# Tuning an antibody Fv against a Segatella DUF3244 domain-containing protein

Target, a DUF3244 domain-containing protein from Segatella: MRMPSITRVSADYENGLITVDVKGYTGGVQVFVSDPQGNVVGYTISSVTNNGIVTLNLGSLSEGDYTLNIVLDSATYYGQFDA

Starting Fv, numbered sequentially along each chain: VH: EVQLVQSGPELKKPGASVKVSCKASGYIFTNSFLNWVRQAPGQGLEWMGWILVIVDLATYADDFKGRFVFSLDTSVSTAYLQISSLKAEDTAVYYCERGFTVDNWGQGTLVTVSS VL: DIQVTQSPSSLSASVGDRVTITCITSTDVEDPVNWYQQKPGKVPKLLISGDSNKKPGVPSRFSGSGSGTDFTLTISSLQPEDVATYYCLQLRHLPFTFGQGTKVEIK

The two are predicted to dock like this:
């Protein structure tokens, strides 16, 4: 029996770099980060086929709580990280 | 300090077009996105879509694909909602709103479509 | 599109009462919902972003909770200034969808 493909998204932040791992999905991927004031401080658009890695280099960030947004064709994933 | 100031109320006949403006100040306009939200009289809130300002990329909810167009003029930090072929059911207050983690709403623009 | 059903549609309660508003989504939206307050004649106001992140100036009597398909806004002790319509917004699946609203009144 063949299991249906399940979209899985995970992300990591380390030293100014966001790494997004997308599994079980083919399509466009937008990744952007908002600062505590709602300003977009990083944005990238890419695509993946079946599985893929999308990176966003934010460089040095001011201290604060940031929001990571990952937008797929039919779903959006959110996360917060502290810089 | 952050302000979203919308254009004034509009009274239109069916079949006409309208263009609502939303002028932003107090933040870097190009480092953001704006939502458009509709509220028909006596009704709830309805997400119409958003526009990512830095790349001028609009996404529309299904019910708003077609006659509704989001656009920008970054030289004056202004977003626009254009509605063509107006119908009576388009009568509503239209809000521009910034982000999902901050509380910045325009004052709303009432568009009335009446024979 | 994800259906978001708020309950109740309206309620009337006394000052000091505990008020609970629920938001049920038709599909698991793993991520938290946002809660908005709209006082009569006013623009909406973001109360809680995500699970329970209250925005500046939001009274401590407001709290949000929930996961999966069931989300709750609680007002622990209703005050006269809390008369408003409350909306939840799911932000997991495009298009984003609001609940139909819950109107809160004082008896």
């Amino acid at each position: 029996m063949r299991m249906p493909s399940i979209t899985r998204v995970s992300a990591d932040y380390e030293n100014g770099l966001i790494t997004v791992d997308v599994k079980g999905y083919t399509g466009g991927v937008q990744v952007f980060v908002s600062d505590p004031q709602g300003n977009v401080v990083g944005y990238t658009i890419s695509s993946v086929t079946n599985n893929g890695i999308v990176t966003l280099n934010l460089g040095s960030l001011s201290e604060g709580d940031y929001t990571l947004n990952i937008v797929l064709d039919s779903a959006t994933y959110y996360g917060q990280f502290d810089a | 300090e952050v302000q979203l100031v919308q254009s004034g109320p509009e009274l239109k006949k069916p079949g006409a077009s309208v263009k609502v403006s939303c002028k932003a100040s107090g933040y870097i306009f190009t480092n953001s996105f704006l939502n458009w939200v509709r509220q028909a009289p006596g009704q709830g809130l309805e997400w119409m879509g958003w526009i990512l300002v830095i790349v001028d990329l609009a996404t529309y909810a299904d019910d708003f694909k077609g006659r509704f167009v989001f656009s920008l003029d970054t030289s004056v930090s202004t977003a626009y909602l254009q509605i063509s072929s107006l119908k009576a059911e388009d009568t509503a207050v239209y809000y521009c709103e910034r982000g999902f983690t901050v509380d910045n709403w325009g004052q709303g623009t009432l568009v009335t479509v009446s024979s | 599109d994800i259906q978001v059903t708020q309950s109740p549609s309206s309620l009337s309660a006394s000052v000091g009462d505990r008020v609970t508003i629920t938001c049920i989504t038709s599909t698991d939206v793993e991520d938290p919902v946002n809660w908005y307050q709209q006082k009569p004649g006013k623009v909406p106001k973001l109360l809680i972003s995500g699970d329970s992140n209250k925005k500046p100036g939001v009274p401590s009597r407001f709290s949000g909770s929930g996961s999966g398909t069931d989300f709750t806004l609680t007002i622990s002790s209703l005050q006269p200034e809390d008369v408003a319509t409350y909306y939840c917004l799911q932000l997991r699946h495009l298009p984003f969808t609001f609940g139909q609203g819950t109107k809160v009144e004082i008896k």

All structures and binding changes here were computed predictions, not laboratory observations.

## Candidate 1

Heavy-chain Leu57Val with light-chain Arg92Ser appeared to compromise predicted binding. Leu57 had only grazed the target, whereas Arg92 had rested against target Tyr77 and made a backbone hydrogen bond with Thr76. Serine may have been too short to replace that packing, but the variant could not be placed reliably. The starting design remained the incumbent.

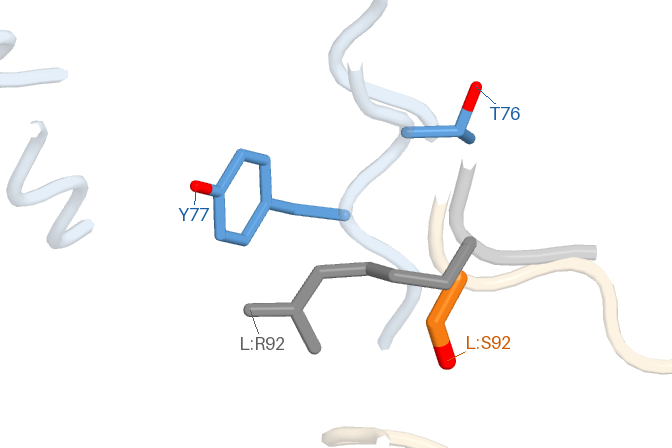
Light-chain Arg92Ser near target Thr76 and Tyr77, with the old side chain gray, the new one orange and target residues blue. Throughout, dashed lines are the polar contacts of just the one model drawn; the text goes by what most predictions agree on, which may be fewer bonds.

## Candidate 2

The modelled grip of the heavy-chain Ser32Phe/Phe33Tyr variant loosened. Ser32 had brushed target Val40, and Phe33 had packed against the target's Phe32. No trustworthy pose emerged. Replacing a small serine with a ring may have caused crowding, though neither mutation was isolated.

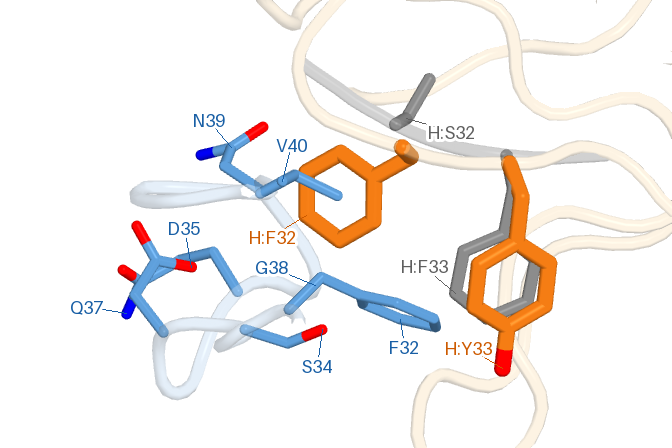
Heavy-chain Ser32Phe/Phe33Tyr, overlaid on the earlier pose, near target Phe32 and Val40.

## Candidate 3

The sequence containing light-chain Phe96Pro was predicted to bind more loosely. Phe96 had lain against target Thr76, and without it the pose became uncertain. Proline lacks the ring's reach and restricts the backbone, either of which could have unsettled CDR-L3.

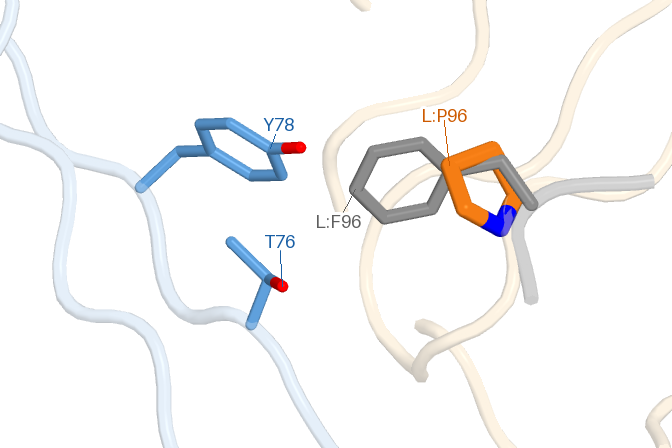
Light-chain Phe96Pro, overlaid on the earlier pose, near target Thr76 and Tyr78.

## Candidate 4

After light-chain Asn53Lys/Leu91Phe, predicted binding was essentially unchanged. Position 53 stayed peripheral. Phe91 kept leucine's packing and backbone hydrogen bond with target Tyr78 and added a backbone bond to Thr76. The site seemed to accommodate a ring, but the pair was not carried forward.

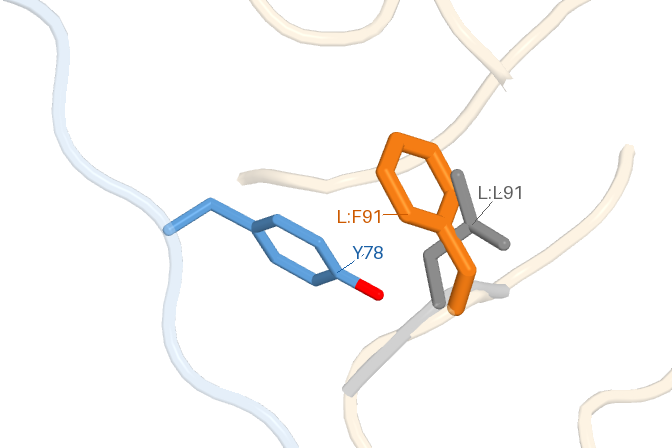
Light-chain Leu91Phe beside target Tyr78.

## Candidate 5

Heavy-chain Tyr27Lys appeared neutral in the prediction. Tyrosine had only skimmed target Asn39, and lysine found no lasting partner, suggesting that this position contributed little. The starting design stayed.

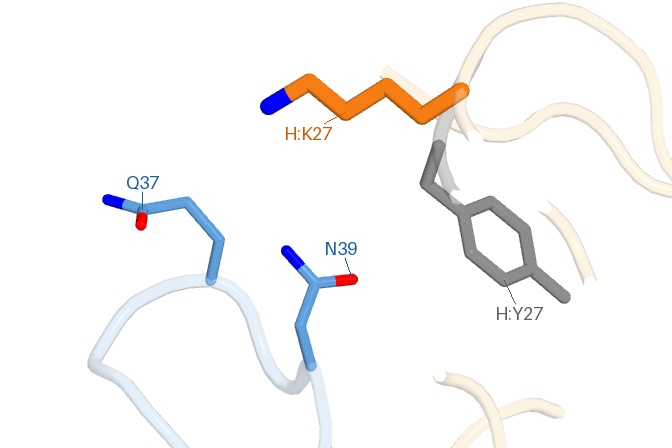
Heavy-chain Tyr27Lys near target Gln37 and Asn39.

## Candidate 6

The modelled grip of the light-chain Phe96Tyr variant tightened greatly. The ring still packed against target Thr76, and the residue now hydrogen-bonded to both Thr76 and Tyr78. The added hydroxyl probably satisfied polar groups that phenylalanine could only sit beside. This became the incumbent.

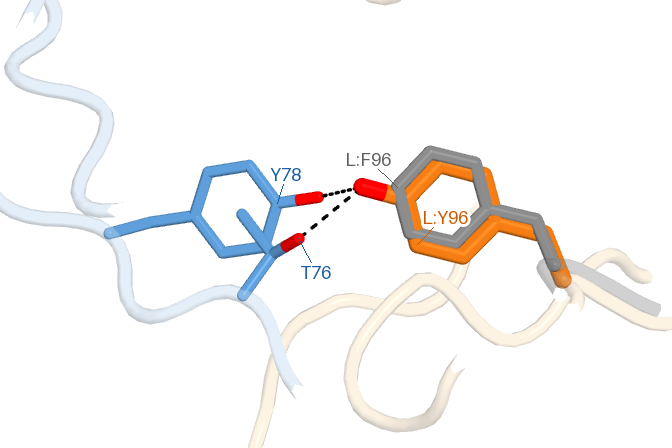
Light-chain Phe96Tyr with target Thr76 and Tyr78.

## Candidate 7

The sequence containing heavy-chain Asn31Lys/Ile54Phe was predicted to bind more tightly. Lys31 kept the backbone hydrogen bond with target Val40 and also leaned against that residue. Ile54 had reached only target Tyr43, whereas Phe54 spanned Phe32, Val40 and Tyr43. Fuller burial of this hydrophobic patch plausibly helped, although the credit could not be divided. Both mutations joined the incumbent.

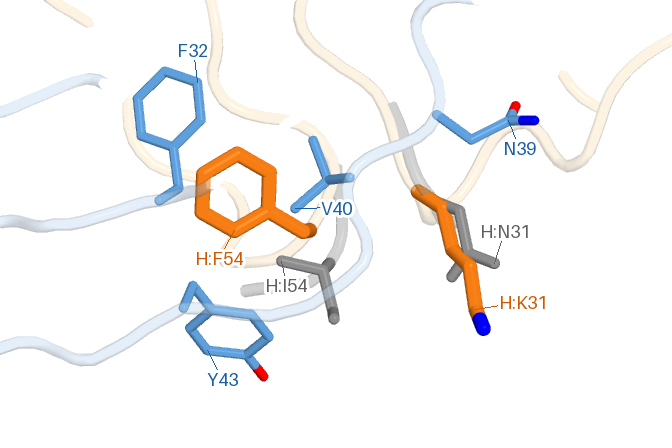
Heavy-chain Asn31Lys/Ile54Phe with target Phe32, Val40 and Tyr43.

## Candidate 8

After heavy-chain Leu52Trp, computed binding stayed about level. Tryptophan extended leucine's contact with target Phe32 to Gln30 and Val71. However, heavy-chain Lys31 lost its packing against target Val40, and heavy-chain Arg98 let go of target Gly38. Gains and losses may have cancelled, and Leu52 stayed.

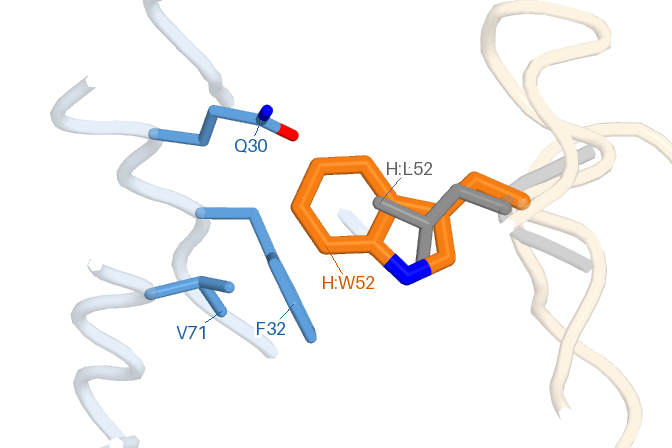
Heavy-chain Leu52Trp with target Gln30, Phe32 and Val71.

## Candidate 9

Heavy-chain Phe33Tyr with light-chain Asp51Tyr appeared to leave predicted binding unchanged. Tyr33 met target Phe32 as before. Asp51 had hardly reached target Gln80, whereas Tyr51 packed against Gln80 and Tyr78 and hydrogen-bonded to the latter's backbone. The contacts did not explain the lack of benefit, and neither mutation was kept.

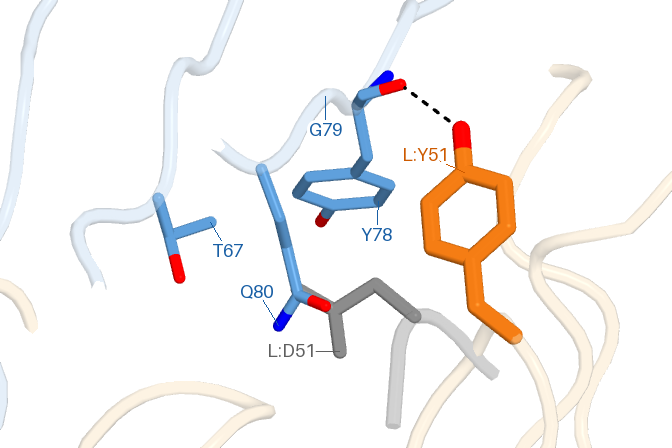
Light-chain Asp51Tyr with target Tyr78 and Gln80.

## Candidate 10

The modelled grip of the variant pairing heavy-chain Trp50Met with light-chain Asp51His loosened sharply. Neither new residue held a steady target contact. Trp50 had covered target Val71, while Asp51 had been marginal, so losing the broad, rigid indole was the likelier cause.

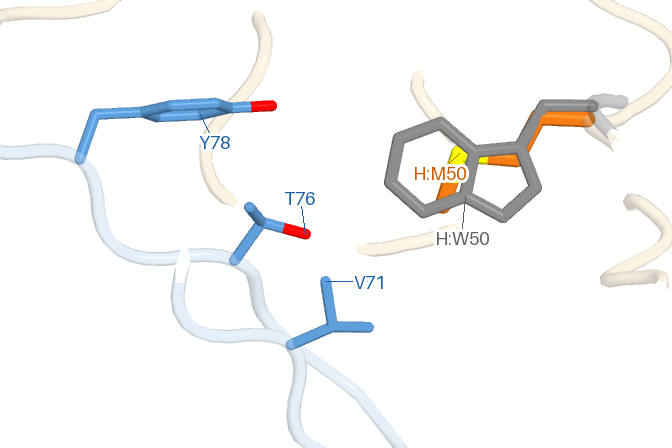
Heavy-chain Trp50Met near target Val71, Thr76 and Tyr78.

## Candidate 11

The sequence containing heavy-chain Phe54His and light-chain His93Asn was predicted to bind far more loosely, and its pose was unreliable. His93 had merely brushed target Ser74 and Ala75, but Phe54 had covered target Phe32, Val40 and Tyr43. A smaller, polar ring probably suited that greasy patch poorly, though the mutations were not separated.

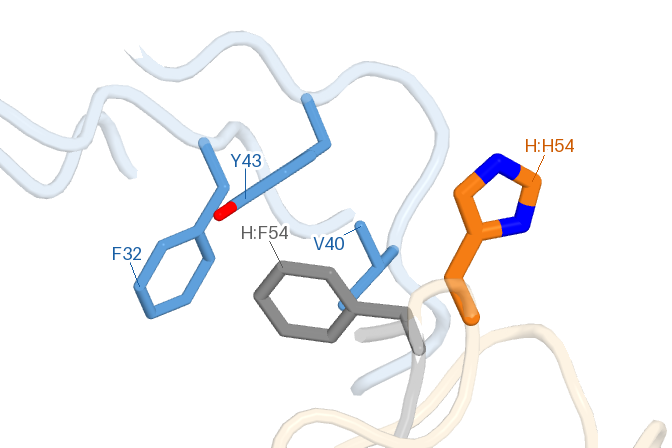
Heavy-chain Phe54His near target Phe32, Val40 and Tyr43.

## Candidate 12

After light-chain Leu91Arg/Leu94Phe, predicted binding improved. Arg91 preserved leucine's backbone hydrogen bond to target Thr76 and its packing against Tyr78, presumably through its long aliphatic stem. Phe94 kept the contacts with target Ser74 and Thr76 and also reached Val71. Light-chain Asp31 and Pro32 engaged target Tyr78 as well. Broader coverage offered a plausible explanation, and the pair entered the incumbent together.

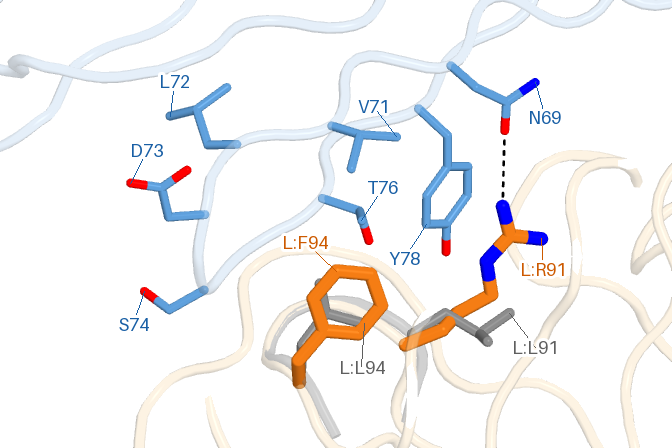
Light-chain Leu91Arg/Leu94Phe with target Val71, Ser74, Thr76 and Tyr78.

## Candidate 13

Heavy-chain Tyr27Met with light-chain Tyr96Asp appeared to compromise predicted binding severely. Asp96 lost tyrosine's packing and hydrogen bond with target Thr76. Light-chain Arg91 and Arg92 each lost a hydrogen bond to that threonine, and light-chain Phe94 left target Val71. Met27 made no steady contact, but lysine had been tolerated there, so suspicion fell on the short, charged aspartate.

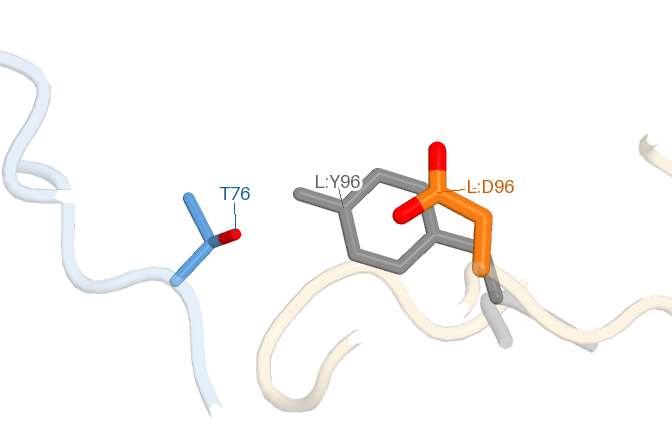
Light-chain Tyr96Asp near target Thr76.

## Candidate 14

The modelled grip of the light-chain His93Tyr variant neither tightened nor loosened. Histidine's glancing contact with target Ser74 and Ala75 became packing against Ala75. An alanine may have offered too little surface to matter, and the incumbent stood.

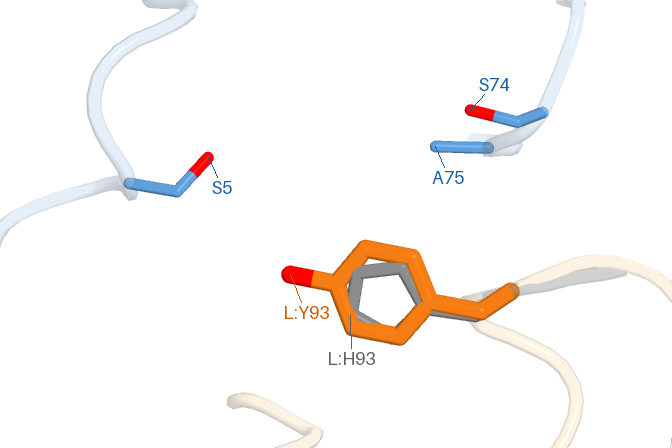
Light-chain His93Tyr near target Ser74 and Ala75.

## Candidate 15

The sequence containing heavy-chain Phe33Tyr/Leu57Glu was predicted to bind about as tightly as the incumbent, which stayed. Tyr33 retained its packing against target Phe32, and Glu57 hydrogen-bonded to target Gln30, which leucine had only grazed. Such a peripheral bond may barely repay the cost of displacing water, and light-chain contacts with target Tyr78 also shifted.

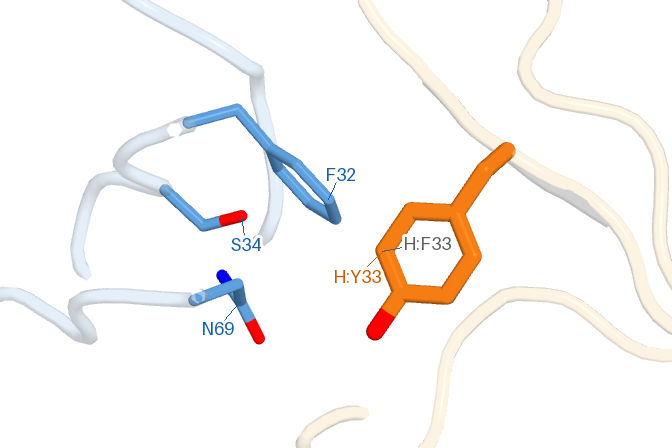
Heavy-chain Phe33Tyr near target Phe32, Ser34 and Asn69.

## Candidate 16

After heavy-chain Phe33Tyr with light-chain His93Tyr, computed binding was much the same. The rings packed against target Phe32 and Ala75, respectively, but neither hydroxyl found a target partner. Light-chain contacts with target Tyr78 were reshuffled, and heavy-chain Arg98 lost its hydrogen bond to target Asn39. Neither mutation was retained.

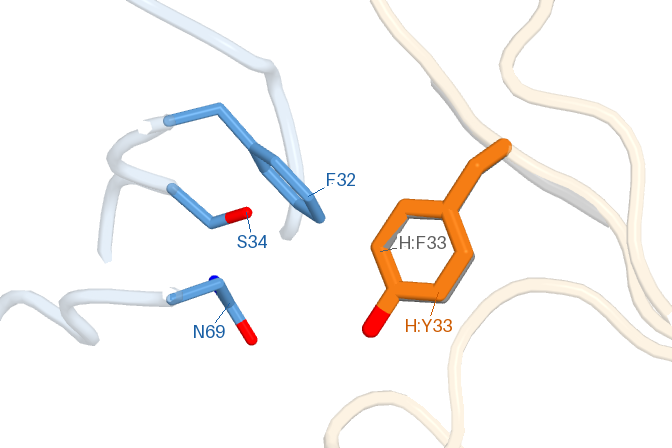
Heavy-chain Phe33Tyr beside target Phe32, Ser34 and Asn69.

## Candidate 17

Heavy-chain Val102Thr with light-chain His93Tyr appeared neutral for predicted binding. Threonine, similar in shape to valine, likewise only skirted target Gln37 and Gly38, while Tyr93 again rested on target Ala75. Both positions seemed permissive, and the incumbent stayed.

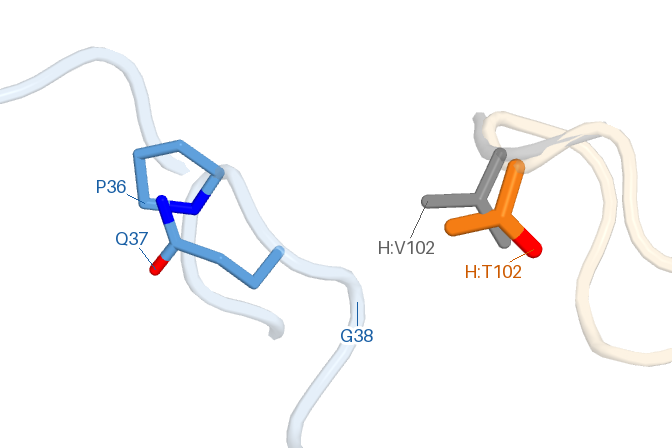
Heavy-chain Val102Thr near target Pro36, Gln37 and Gly38.

## Candidate 18

The modelled grip of the variant pairing heavy-chain Val55Tyr with light-chain Ser52Thr loosened. Tyr55 extended valine's packing from target Tyr43 to Thr44 and Ile45 and hydrogen-bonded to the Ile45 backbone. Light-chain position 52 stayed clear of the target, while light-chain Asp31 lost contact with target Tyr78. These largely added contacts did not explain the decline.

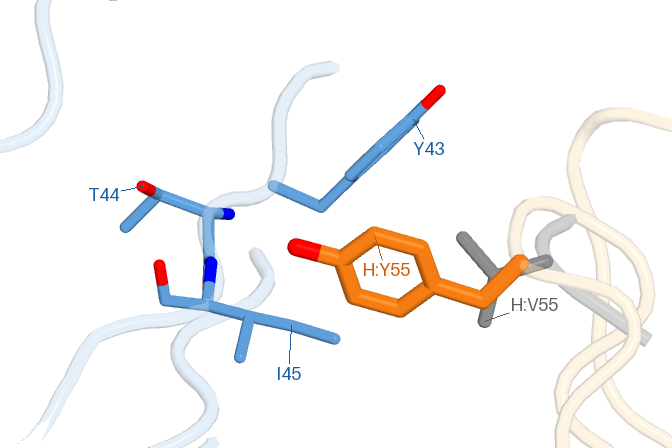
Heavy-chain Val55Tyr with target Tyr43, Thr44 and Ile45.

## The final design and what the target favored

Candidate 12 was best overall, combining heavy-chain Asn31Lys/Ile54Phe with light-chain Leu91Arg/Leu94Phe/Phe96Tyr. It had a confidently modelled interface and was predicted to bind far better than the starting design.

Final sequence: VH: EVQLVQSGPELKKPGASVKVSCKASGYIFTKSFLNWVRQAPGQGLEWMGWILVFVDLATYADDFKGRFVFSLDTSVSTAYLQISSLKAEDTAVYYCERGFTVDNWGQGTLVTVSS VL: DIQVTQSPSSLSASVGDRVTITCITSTDVEDPVNWYQQKPGKVPKLLISGDSNKKPGVPSRFSGSGSGTDFTLTISSLQPEDVATYYCLQRRHFPYTFGQGTKVEIK

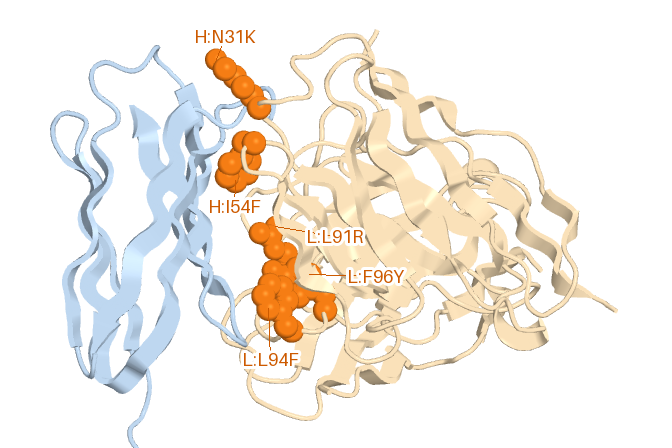
The final complex, with the target pale blue, the binder pale orange and side chains differing from the start as orange spheres.

The predictions favored hydrophobic cover for target Phe32, Val40, Tyr43 and Val71, supplied by heavy-chain Phe33, Trp50, Leu52, Phe54 and Val55 and light-chain Phe94. Alongside this patch, heavy-chain Lys31 bonded to target Val40 through its backbone, and heavy-chain Arg98 hydrogen-bonded to the target's Gln37–Asn39 loop.

Along target Ser74 to Tyr78, they favored backbone hydrogen bonds from light-chain positions 91, 92 and 94, supported by long or aromatic side chains. The clearest preference was for tyrosine at light-chain 96, which both packed against and hydrogen-bonded to target Thr76.

The predictions argued against proline or aspartate at that position. Less directly, since the mutations came in pairs, they disfavored shrinking heavy-chain Trp50 or light-chain Arg92, making heavy-chain 54 polar, and enlarging heavy-chain 32 or 55. Extra contacts at the rim brought no clear predicted gain.